Designing a minibinder against a Clostridium thioredoxin family protein

The target is a thioredoxin family protein from Clostridium.

Target sequence: MMMKITASKEVENLINNEPISIVYFTGTTCMACDVIKEKVSEIIKGYPKVKMGIINGEEEVKLAADYSVFSLPLLILYVDGKESFRASRNFSVLEFTEILDRYYTMMEL

Starting binder sequence: DFFEDIVEAFFELPDELAFEAASEFDKLFDEAMLELAAEGNTDRDDIIEEAVELLAEKYGDRFSEIIAELKEILRERRRRRRQ

In silico complex, binder last:
């Protein structure tokens, strides 16, 4: 499930209330950002307990800074309330999927 | 919508090709934006069309499959606007 986030409290709720969550900082007219977002969206369909929050990092500059996001896009994976992985536009779909699958299995979700 | 159709075309490519082609498209979008702004045109969809034309011009051999699909999307958009 994907949801648009514009407030720090929404990010905190996602991270702390879900066993595994993704916080994705994206840009405004950015083809690479949208392609990555859609590929991640397809991957997580195989992991129903995973939730994803989408933040426009150009509009929510303070929020991006609070999470040490220096460039867009940036994907951050949280497991049990803790950051476990982050990747820029150079991320590997295979690597991400293997990491996600490992945590998903380990948490018996 | 026109932008969503363009995104879907890139999404359908194998992962690494999709990311590479999308990255080059983003650079050409910026170039197209500057070109059209000099003509007084800031329309996003016109900028996207110009970026597709630039992609075809500069990367016709490398990205030929995606370029063909993007051109079909452009043709469909132009057809709808004439109706």
């Amino acid at each position: 499930m994907m949801m648009k986030i514009t407030a720090s409290k929404e990010v905190e709720n996602l991270i702390n209330n879900e066993p595994i969550s993704i916080v994705y900082f994206t840009g405004t007219t950015c083809m690479a950002c949208d392609v990555i977002k859609e590929k991640v969206s397809e991957i997580i369909k195989g992991y129903p307990k995973v939730k994803m929050g989408i933040i426009n990092g150009e509009e929510e500059v303070k929020l991006a800074a609070d999470y040490s996001v220096f460039s867009l896009p940036l994907l951050i994976l949280y497991v049990d309330g803790k950051e476990s992985f982050r990747a820029s536009r150079n991320f590997s779909v295979l690597e991400f999927t293997e990491i996600l699958d490992r945590y998903y299995t380990m948490m018996e979700l | 919508d026109f932008f969503e159709d363009i995104v879907e075309a890139f999404f359908e490519l194998p992962d690494e090709l999709a990311f590479e082609a999308a990255s080059e498209f983003d650079k050409l979008f910026d170039e197209a934006m500057l070109e059209l702004a000099a003509e007084g045109n800031t329309d996003r969809d016109d900028i996207i069309e110009e970026a597709v034309e630039l992609l075809a011009e500069k990367y016709g051999d490398r990205f030929s499959e995606i370029i063909a699909e993007l051109k079909e999307i452009l043709r469909e958009r132009r057809r709808r606007r004439r109706q």

All structures and rankings here are predictions, and none has been checked by experiment.

The first mutant carries R44→D in helix 3 of the binder. It ranks worse than the starting design, which remains the reference, the best design so far and the parent of each new mutant. R44 only grazes target T29, and the shorter, acidic aspartate keeps no steady contact. Binder V7 and F10 also lose their packing on target M31, which may matter more than the local change.

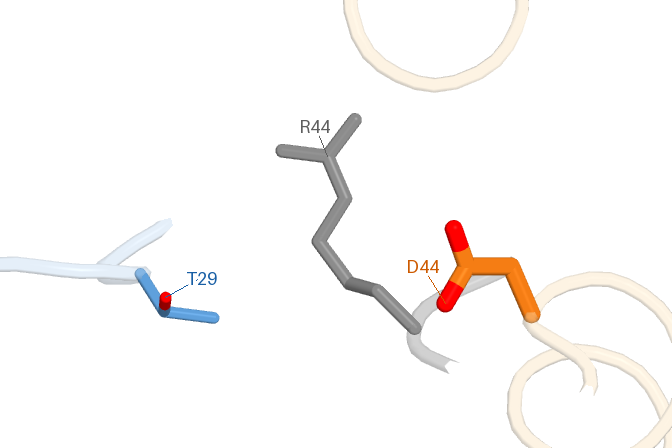
R44→D near target T29, with the old side chain in gray, the new one in orange and target residues in blue. Only one of the repeated predictions is pictured each time, with dashes for its possible hydrogen bonds; the text follows the consensus of the predictions, so the two can differ.

The mutation S23→F, in helix 2, ranks far better. The small serine scarcely reaches target A32 and R89, whereas phenylalanine packs against both and extends to target I36 and P73. The ring probably fills a largely nonpolar space that serine leaves open. Binder K27 now lies near the like charge of target R89, but any cost is evidently outweighed. This mutant becomes the reference.

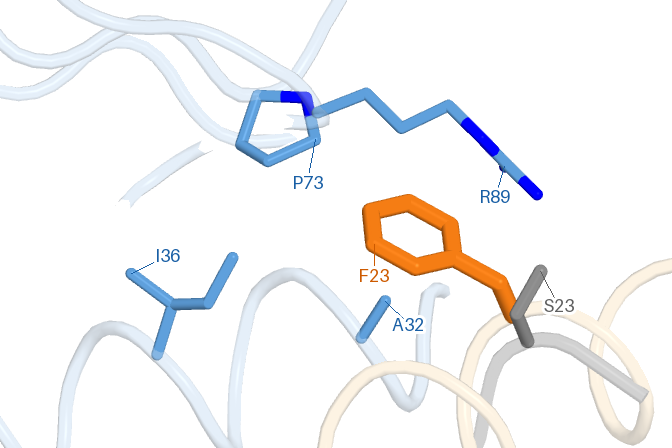
S23→F with target A32, I36, P73 and R89.

With A22→I, one position earlier, the design ranks better and is carried forward. Alanine packs on target M31 and A32, while the bulkier isoleucine packs on A32 and V35. The binder also shifts: in helix 1, F3 gains packing along target D34, V35 and E38, as I6 and V7 leave target M31 and V7 leaves D34. The gain may come from this new seating as much as from the isoleucine itself.

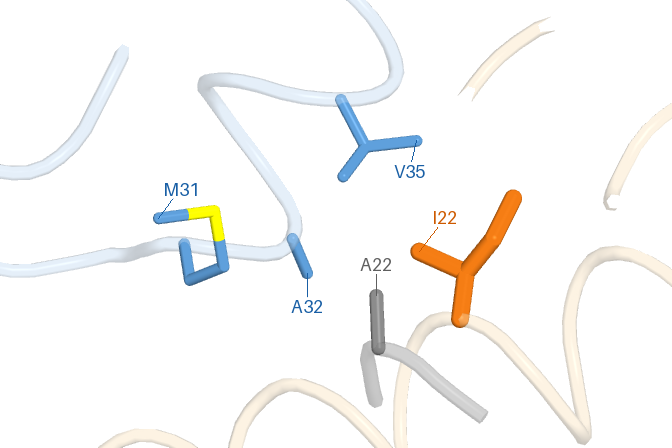
A22→I with target M31, A32 and V35.

A mutant combining E8→H, D15→T and F29→H ranks far worse. Binder E8 forms a salt bridge with target K39, and F29 packs on target M31, but neither histidine holds a steady contact. Binder D15 hydrogen-bonds to target S92 and the backbone of V93, whereas threonine only packs on target K39 and V93. The pose moves as well. Any of these losses could be responsible, and the reference is unchanged.

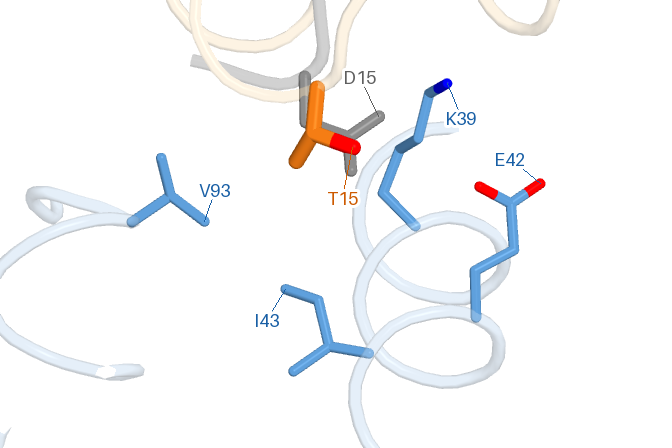
D15→T with target K39, E42, I43 and V93, the old binder superimposed on the new pose.

The single mutation E16→Q, in helix 2, ranks far worse and leaves the binder without a reliable predicted placement. It removes a negative charge while keeping nearly the same shape. Since E16 has no steady contact with the target in this reference, the contacts do not explain the result.

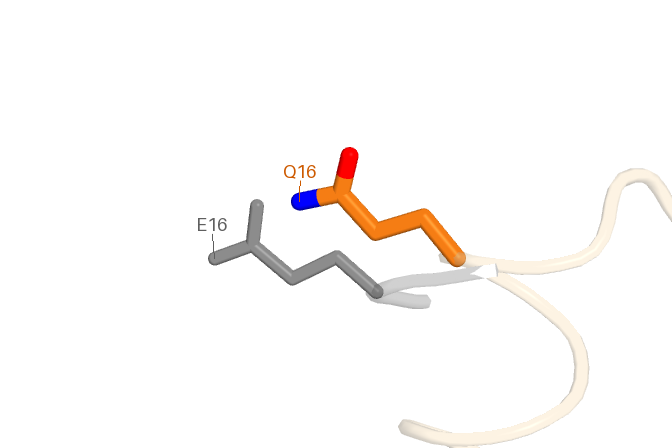
E16→Q, with no target residue near enough to be drawn.

Reversing a charge in the same helix with K27→D also ranks far worse, and again the complex cannot be modelled with confidence. An aspartate might seem a good partner for target R89, which K27 approached earlier. In this reference, however, K27 makes no lasting target contact, and the cause of the drop is unclear.

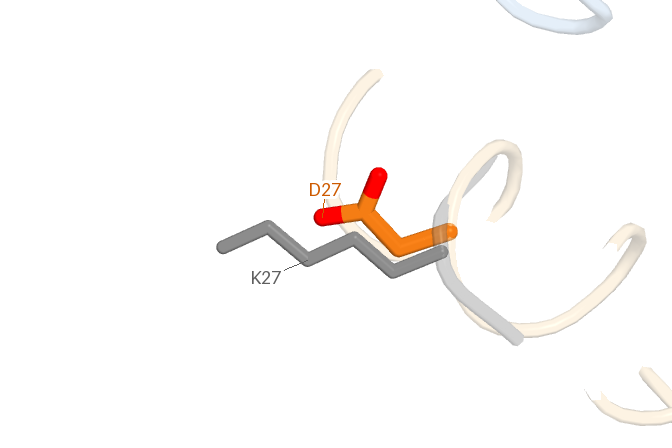
K27→D superimposed on the reference pose, with no target residue close enough to show.

The mutant F19→Y ranks about the same as the reference and is not kept. Phenylalanine in this helix 2 position packs on target I36, R89 and F91. Tyrosine retains I36 and F91, exchanges R89 for N90 and adds a hydrogen bond to the F91 backbone. A new hydrogen bond need not bring a net gain, perhaps because the polar group must give up water to form it.

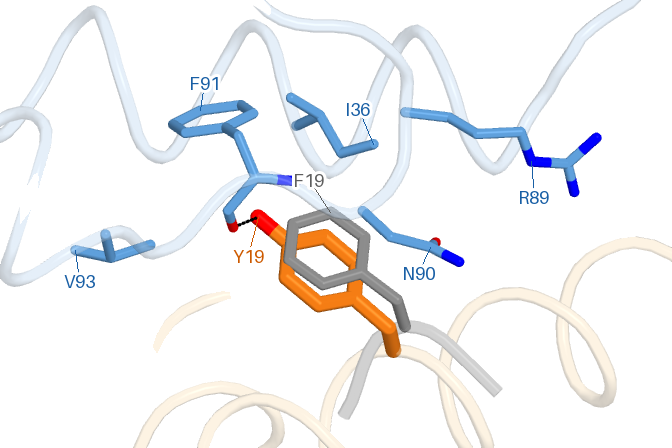
F19→Y with target I36, R89, N90, F91 and V93.

Introducing tyrosine through D15→Y ranks far worse, and no dependable pose emerges. The aspartate packs on target S92 and hydrogen-bonds to it and to the V93 backbone. A large neutral ring is unlikely to reproduce this short-range polar fit. Together with the earlier threonine mutant, this suggests that the position favors aspartate.

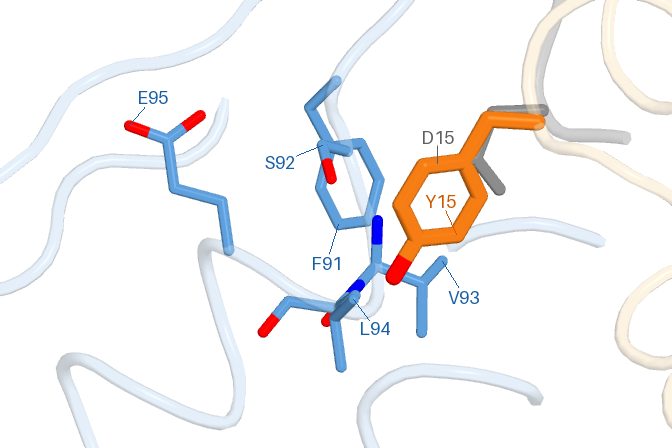
D15→Y superimposed on the reference pose, beside target F91, S92, V93, L94 and E95.

Together, V7→M, F19→H and F25→W rank far worse, leaving the binder's placement uncertain. All three original residues make packing contacts: V7 with target V35, E38 and K39, F19 with target I36, R89 and F91, and F25 with target M31 and V35. Methionine and tryptophan may crowd the interface, and histidine is more polar than the ring it replaces, but their effects cannot be separated.

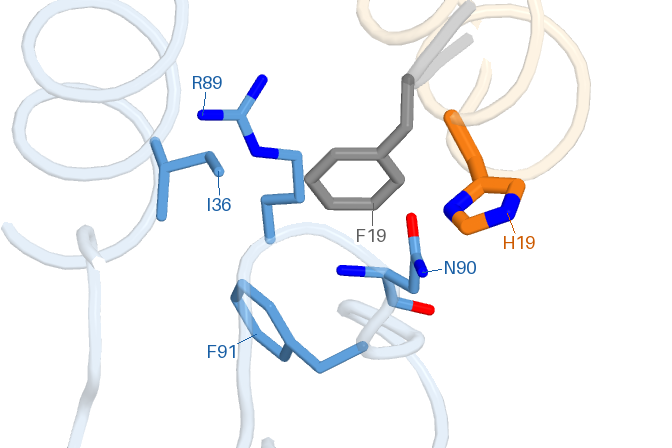
F19→H with target I36, R89, N90 and F91.

The combination of F3→Y, F19→I and I22→A ranks better and becomes the reference. Binder F3 packs on target M31, D34, V35 and E38. Tyrosine keeps M31 and D34 and adds hydrogen bonds to D34 and the backbone of target C30. Binder I19 holds target I36 and F91 but lets go of R89, and the restored A22 touches target M31, A32 and V35.

The pose shifts too, returning binder I6 and V7 to target M31 and taking binder E4 away from the like charges of target E38 and E42. No one mutation can be credited from this comparison. It does show that isoleucine at position 22, helpful earlier, is dispensable in a different setting.

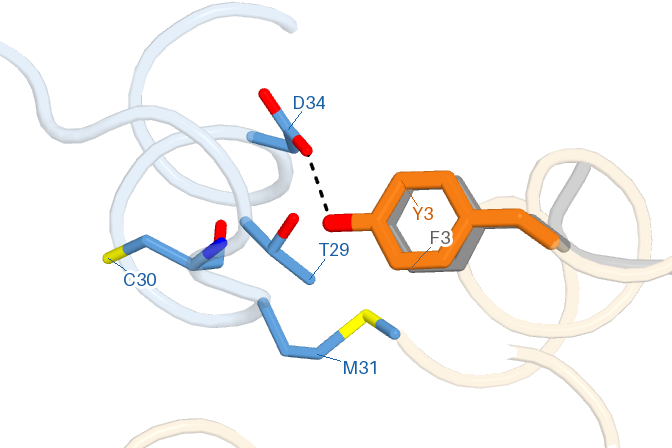
F3→Y with target T29, C30, M31 and D34, the old binder superimposed on the new pose.

A mutant with I6→V, L13→M and F25→P ranks far worse and has no convincing pose. Binder I6 and F25 both pack on target M31, while L13, in the loop after helix 1, makes a backbone hydrogen bond to target K39. Proline is a likely culprit because it removes the ring and tends to disrupt a helix, although it is not tested alone.

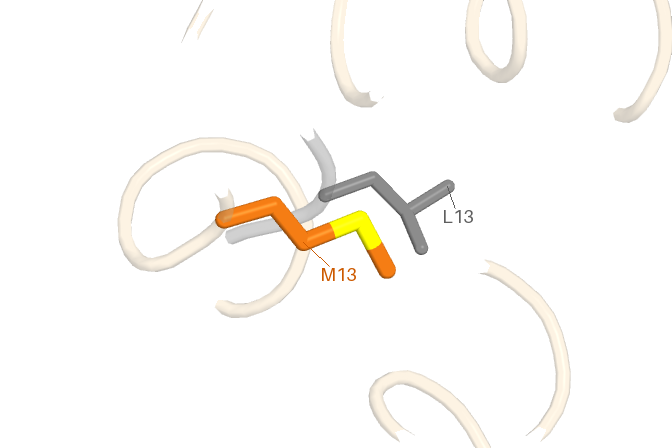
L13→M, with no target residue within drawing distance.

The mutations D15→M, E16→Q and F25→Y together rank far worse. In the present reference, binder D15 forms a salt bridge with target K39. Methionine packs on target K39, I43 and V93 but cannot pair with the charge. Binder Q16 keeps the hydrogen bond that E16 now makes to the target V93 backbone and adds one to the F91 backbone, and binder Y25 still packs on target M31. Farther off, binder Y3 loses its bond to target C30. The loss of both acidic groups is a plausible cause, consistent with the earlier mutants at positions 15 and 16.

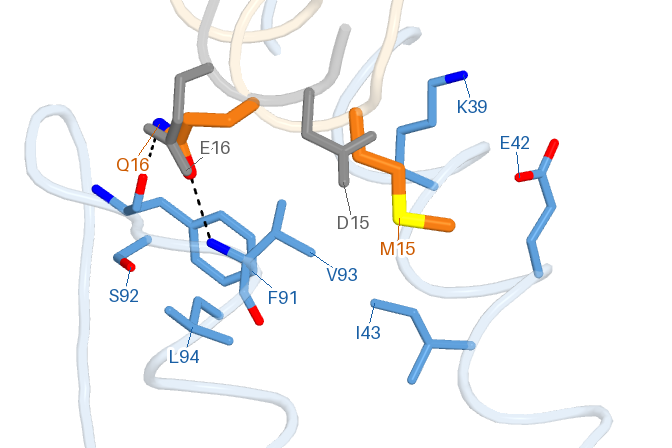
D15→M and E16→Q with target K39, E42, I43, F91, S92, V93 and L94.

Enlarging a helix 2 side chain with A18→I ranks worse. Alanine makes only marginal contact with target V35 and K39, and isoleucine packs on both. Binder F11 and F23 gain contacts too, but Y3 and I6 come off target M31, and V7 off target D34. The added bulk seems to buy local packing at the expense of the fit along helix 1.

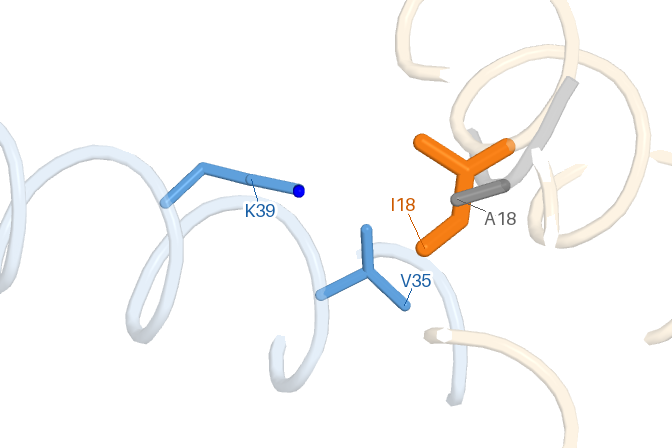
A18→I with target V35 and K39.

When F10→I, A22→Y and D26→Y are combined, the mutant ranks far worse and cannot be placed reliably. Binder F10 packs on target M31 and V35, and A22 sits against target M31, A32 and V35. Binder D26 hydrogen-bonds to the backbone of M31 and A32, at the start of a target helix, where exposed amide groups suit a carboxylate. The tyrosines may be too large here, and Y26 removes that carboxylate, but the blame cannot be assigned to one mutation.

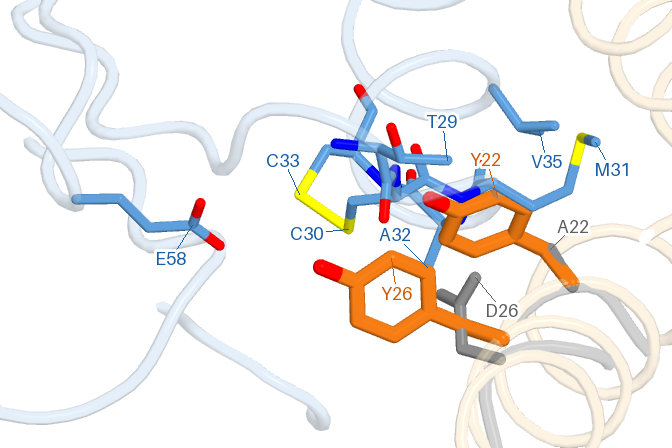
D26→Y and A22→Y superimposed on the reference pose, near target T29, C30, M31, A32, C33 and V35.

On its own, Y3→M ranks worse. Methionine preserves the packing on target M31 but loses the packing on D34 and the hydrogen bonds to D34 and the C30 backbone. This supports a real contribution from tyrosine, though it does not distinguish the ring from the hydroxyl.

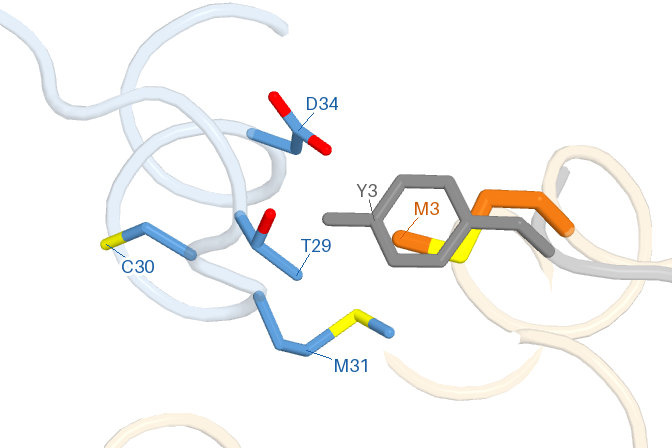
Y3→M with target T29, C30, M31 and D34.

The mutant D26→P ranks far worse. Proline still touches target M31, but the packing on C30 and the hydrogen bonds to the M31 and A32 backbone disappear. Binder F10 also loses target V35, and F23 loses target I36. The result fits a role for aspartate in capping the target helix, although proline may additionally distort the binder's own helix 2.

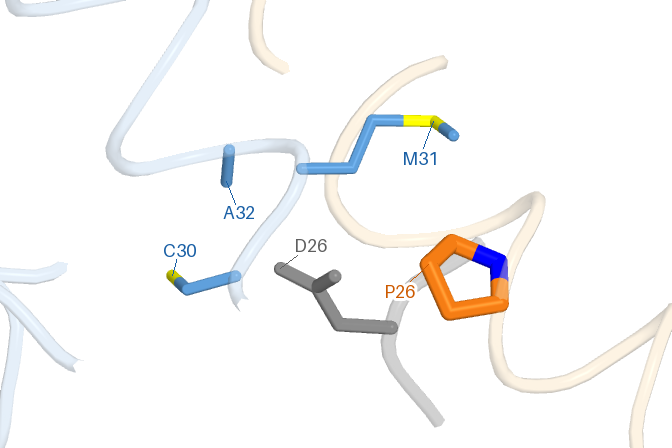
D26→P with target C30, M31 and A32.

Combining F10→I, F11→V and F23→Y leaves the ranking essentially level, so the reference stays. Binder I10 packs on target M31 and V35, as phenylalanine does. Binder V11 keeps target E38 and the backbone hydrogen bond to K39, trading its packing on K39 and E42 for V35. Binder Y23 retains target A32, P73 and R89 but loses I36. New hydrogen bonds from binder Y3 to the target M31 backbone and from binder R44 to target T29 may offset small losses. Because F10→I is tolerated here, the tyrosines at 22 and 26 look more suspect in the earlier mutant that shared it.

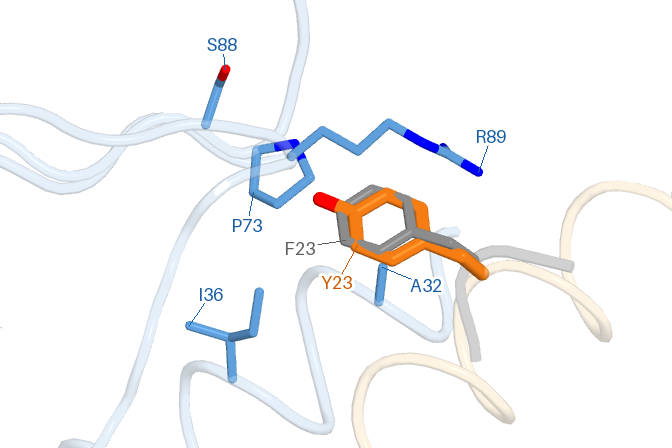
F23→Y with target A32, I36, P73, S88 and R89.

With R44→Q, the ranking is about the same, and the mutation is not adopted. Glutamine forms a hydrogen bond with target T29, which arginine only brushes. A positive charge therefore seems unnecessary here, and the earlier aspartate may have suffered from its negative charge or shorter reach.

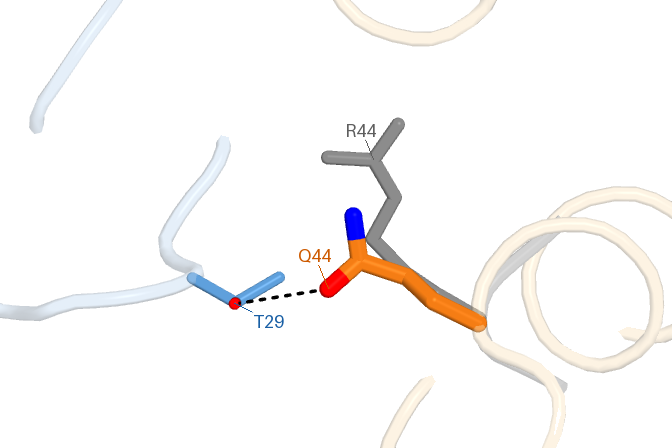
R44→Q with target T29.

The best design is the mutant made with F3→Y, F19→I and I22→A. It differs from the start by F3→Y, F19→I and S23→F, ranks far better than the start and has a confidently predicted interface.

Final binder sequence: DFYEDIVEAFFELPDELAIEAAFEFDKLFDEAMLELAAEGNTDRDDIIEEAVELLAEKYGDRFSEIIAELKEILRERRRRRRQ

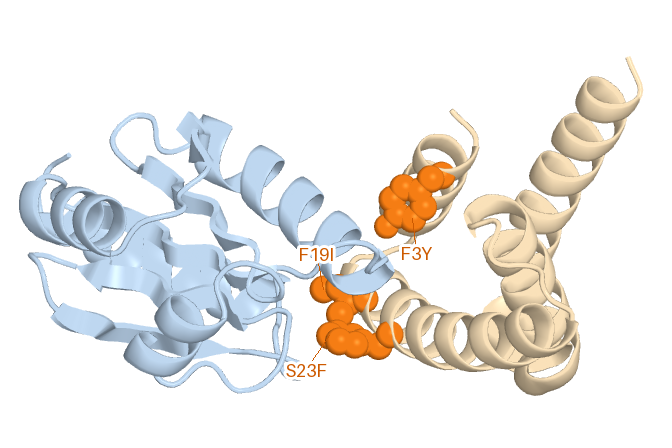
The final complex, with the target in pale blue, the binder in pale orange and the side chains that differ from the start as orange spheres.

The predictions favor a binder whose first two helices lay nonpolar side chains over target M31, A32, V35 and I36. Binder I6, V7, F10, A22 and F25 gather around M31, and position 19 covers target I36 and F91, with isoleucine, phenylalanine or tyrosine all workable in the settings tried. The clearest gain comes from an aromatic ring at binder position 23, against target A32, I36, P73 and R89. Positions 10 and 11 appear to tolerate smaller nonpolar residues.

Around this core, the predictions favor tyrosine at binder position 3 for target C30 and D34, aspartate at 26 for the backbone of target M31 and A32, and the acidic pair D15 and E16 near target K39 and V93. They disfavor replacing those acids, placing proline in helix 2, enlarging A18 to isoleucine, putting aspartate at 27 or 44, and possibly a large ring at 22. An extra contact appears worthwhile only if the rest of the interface stays well seated.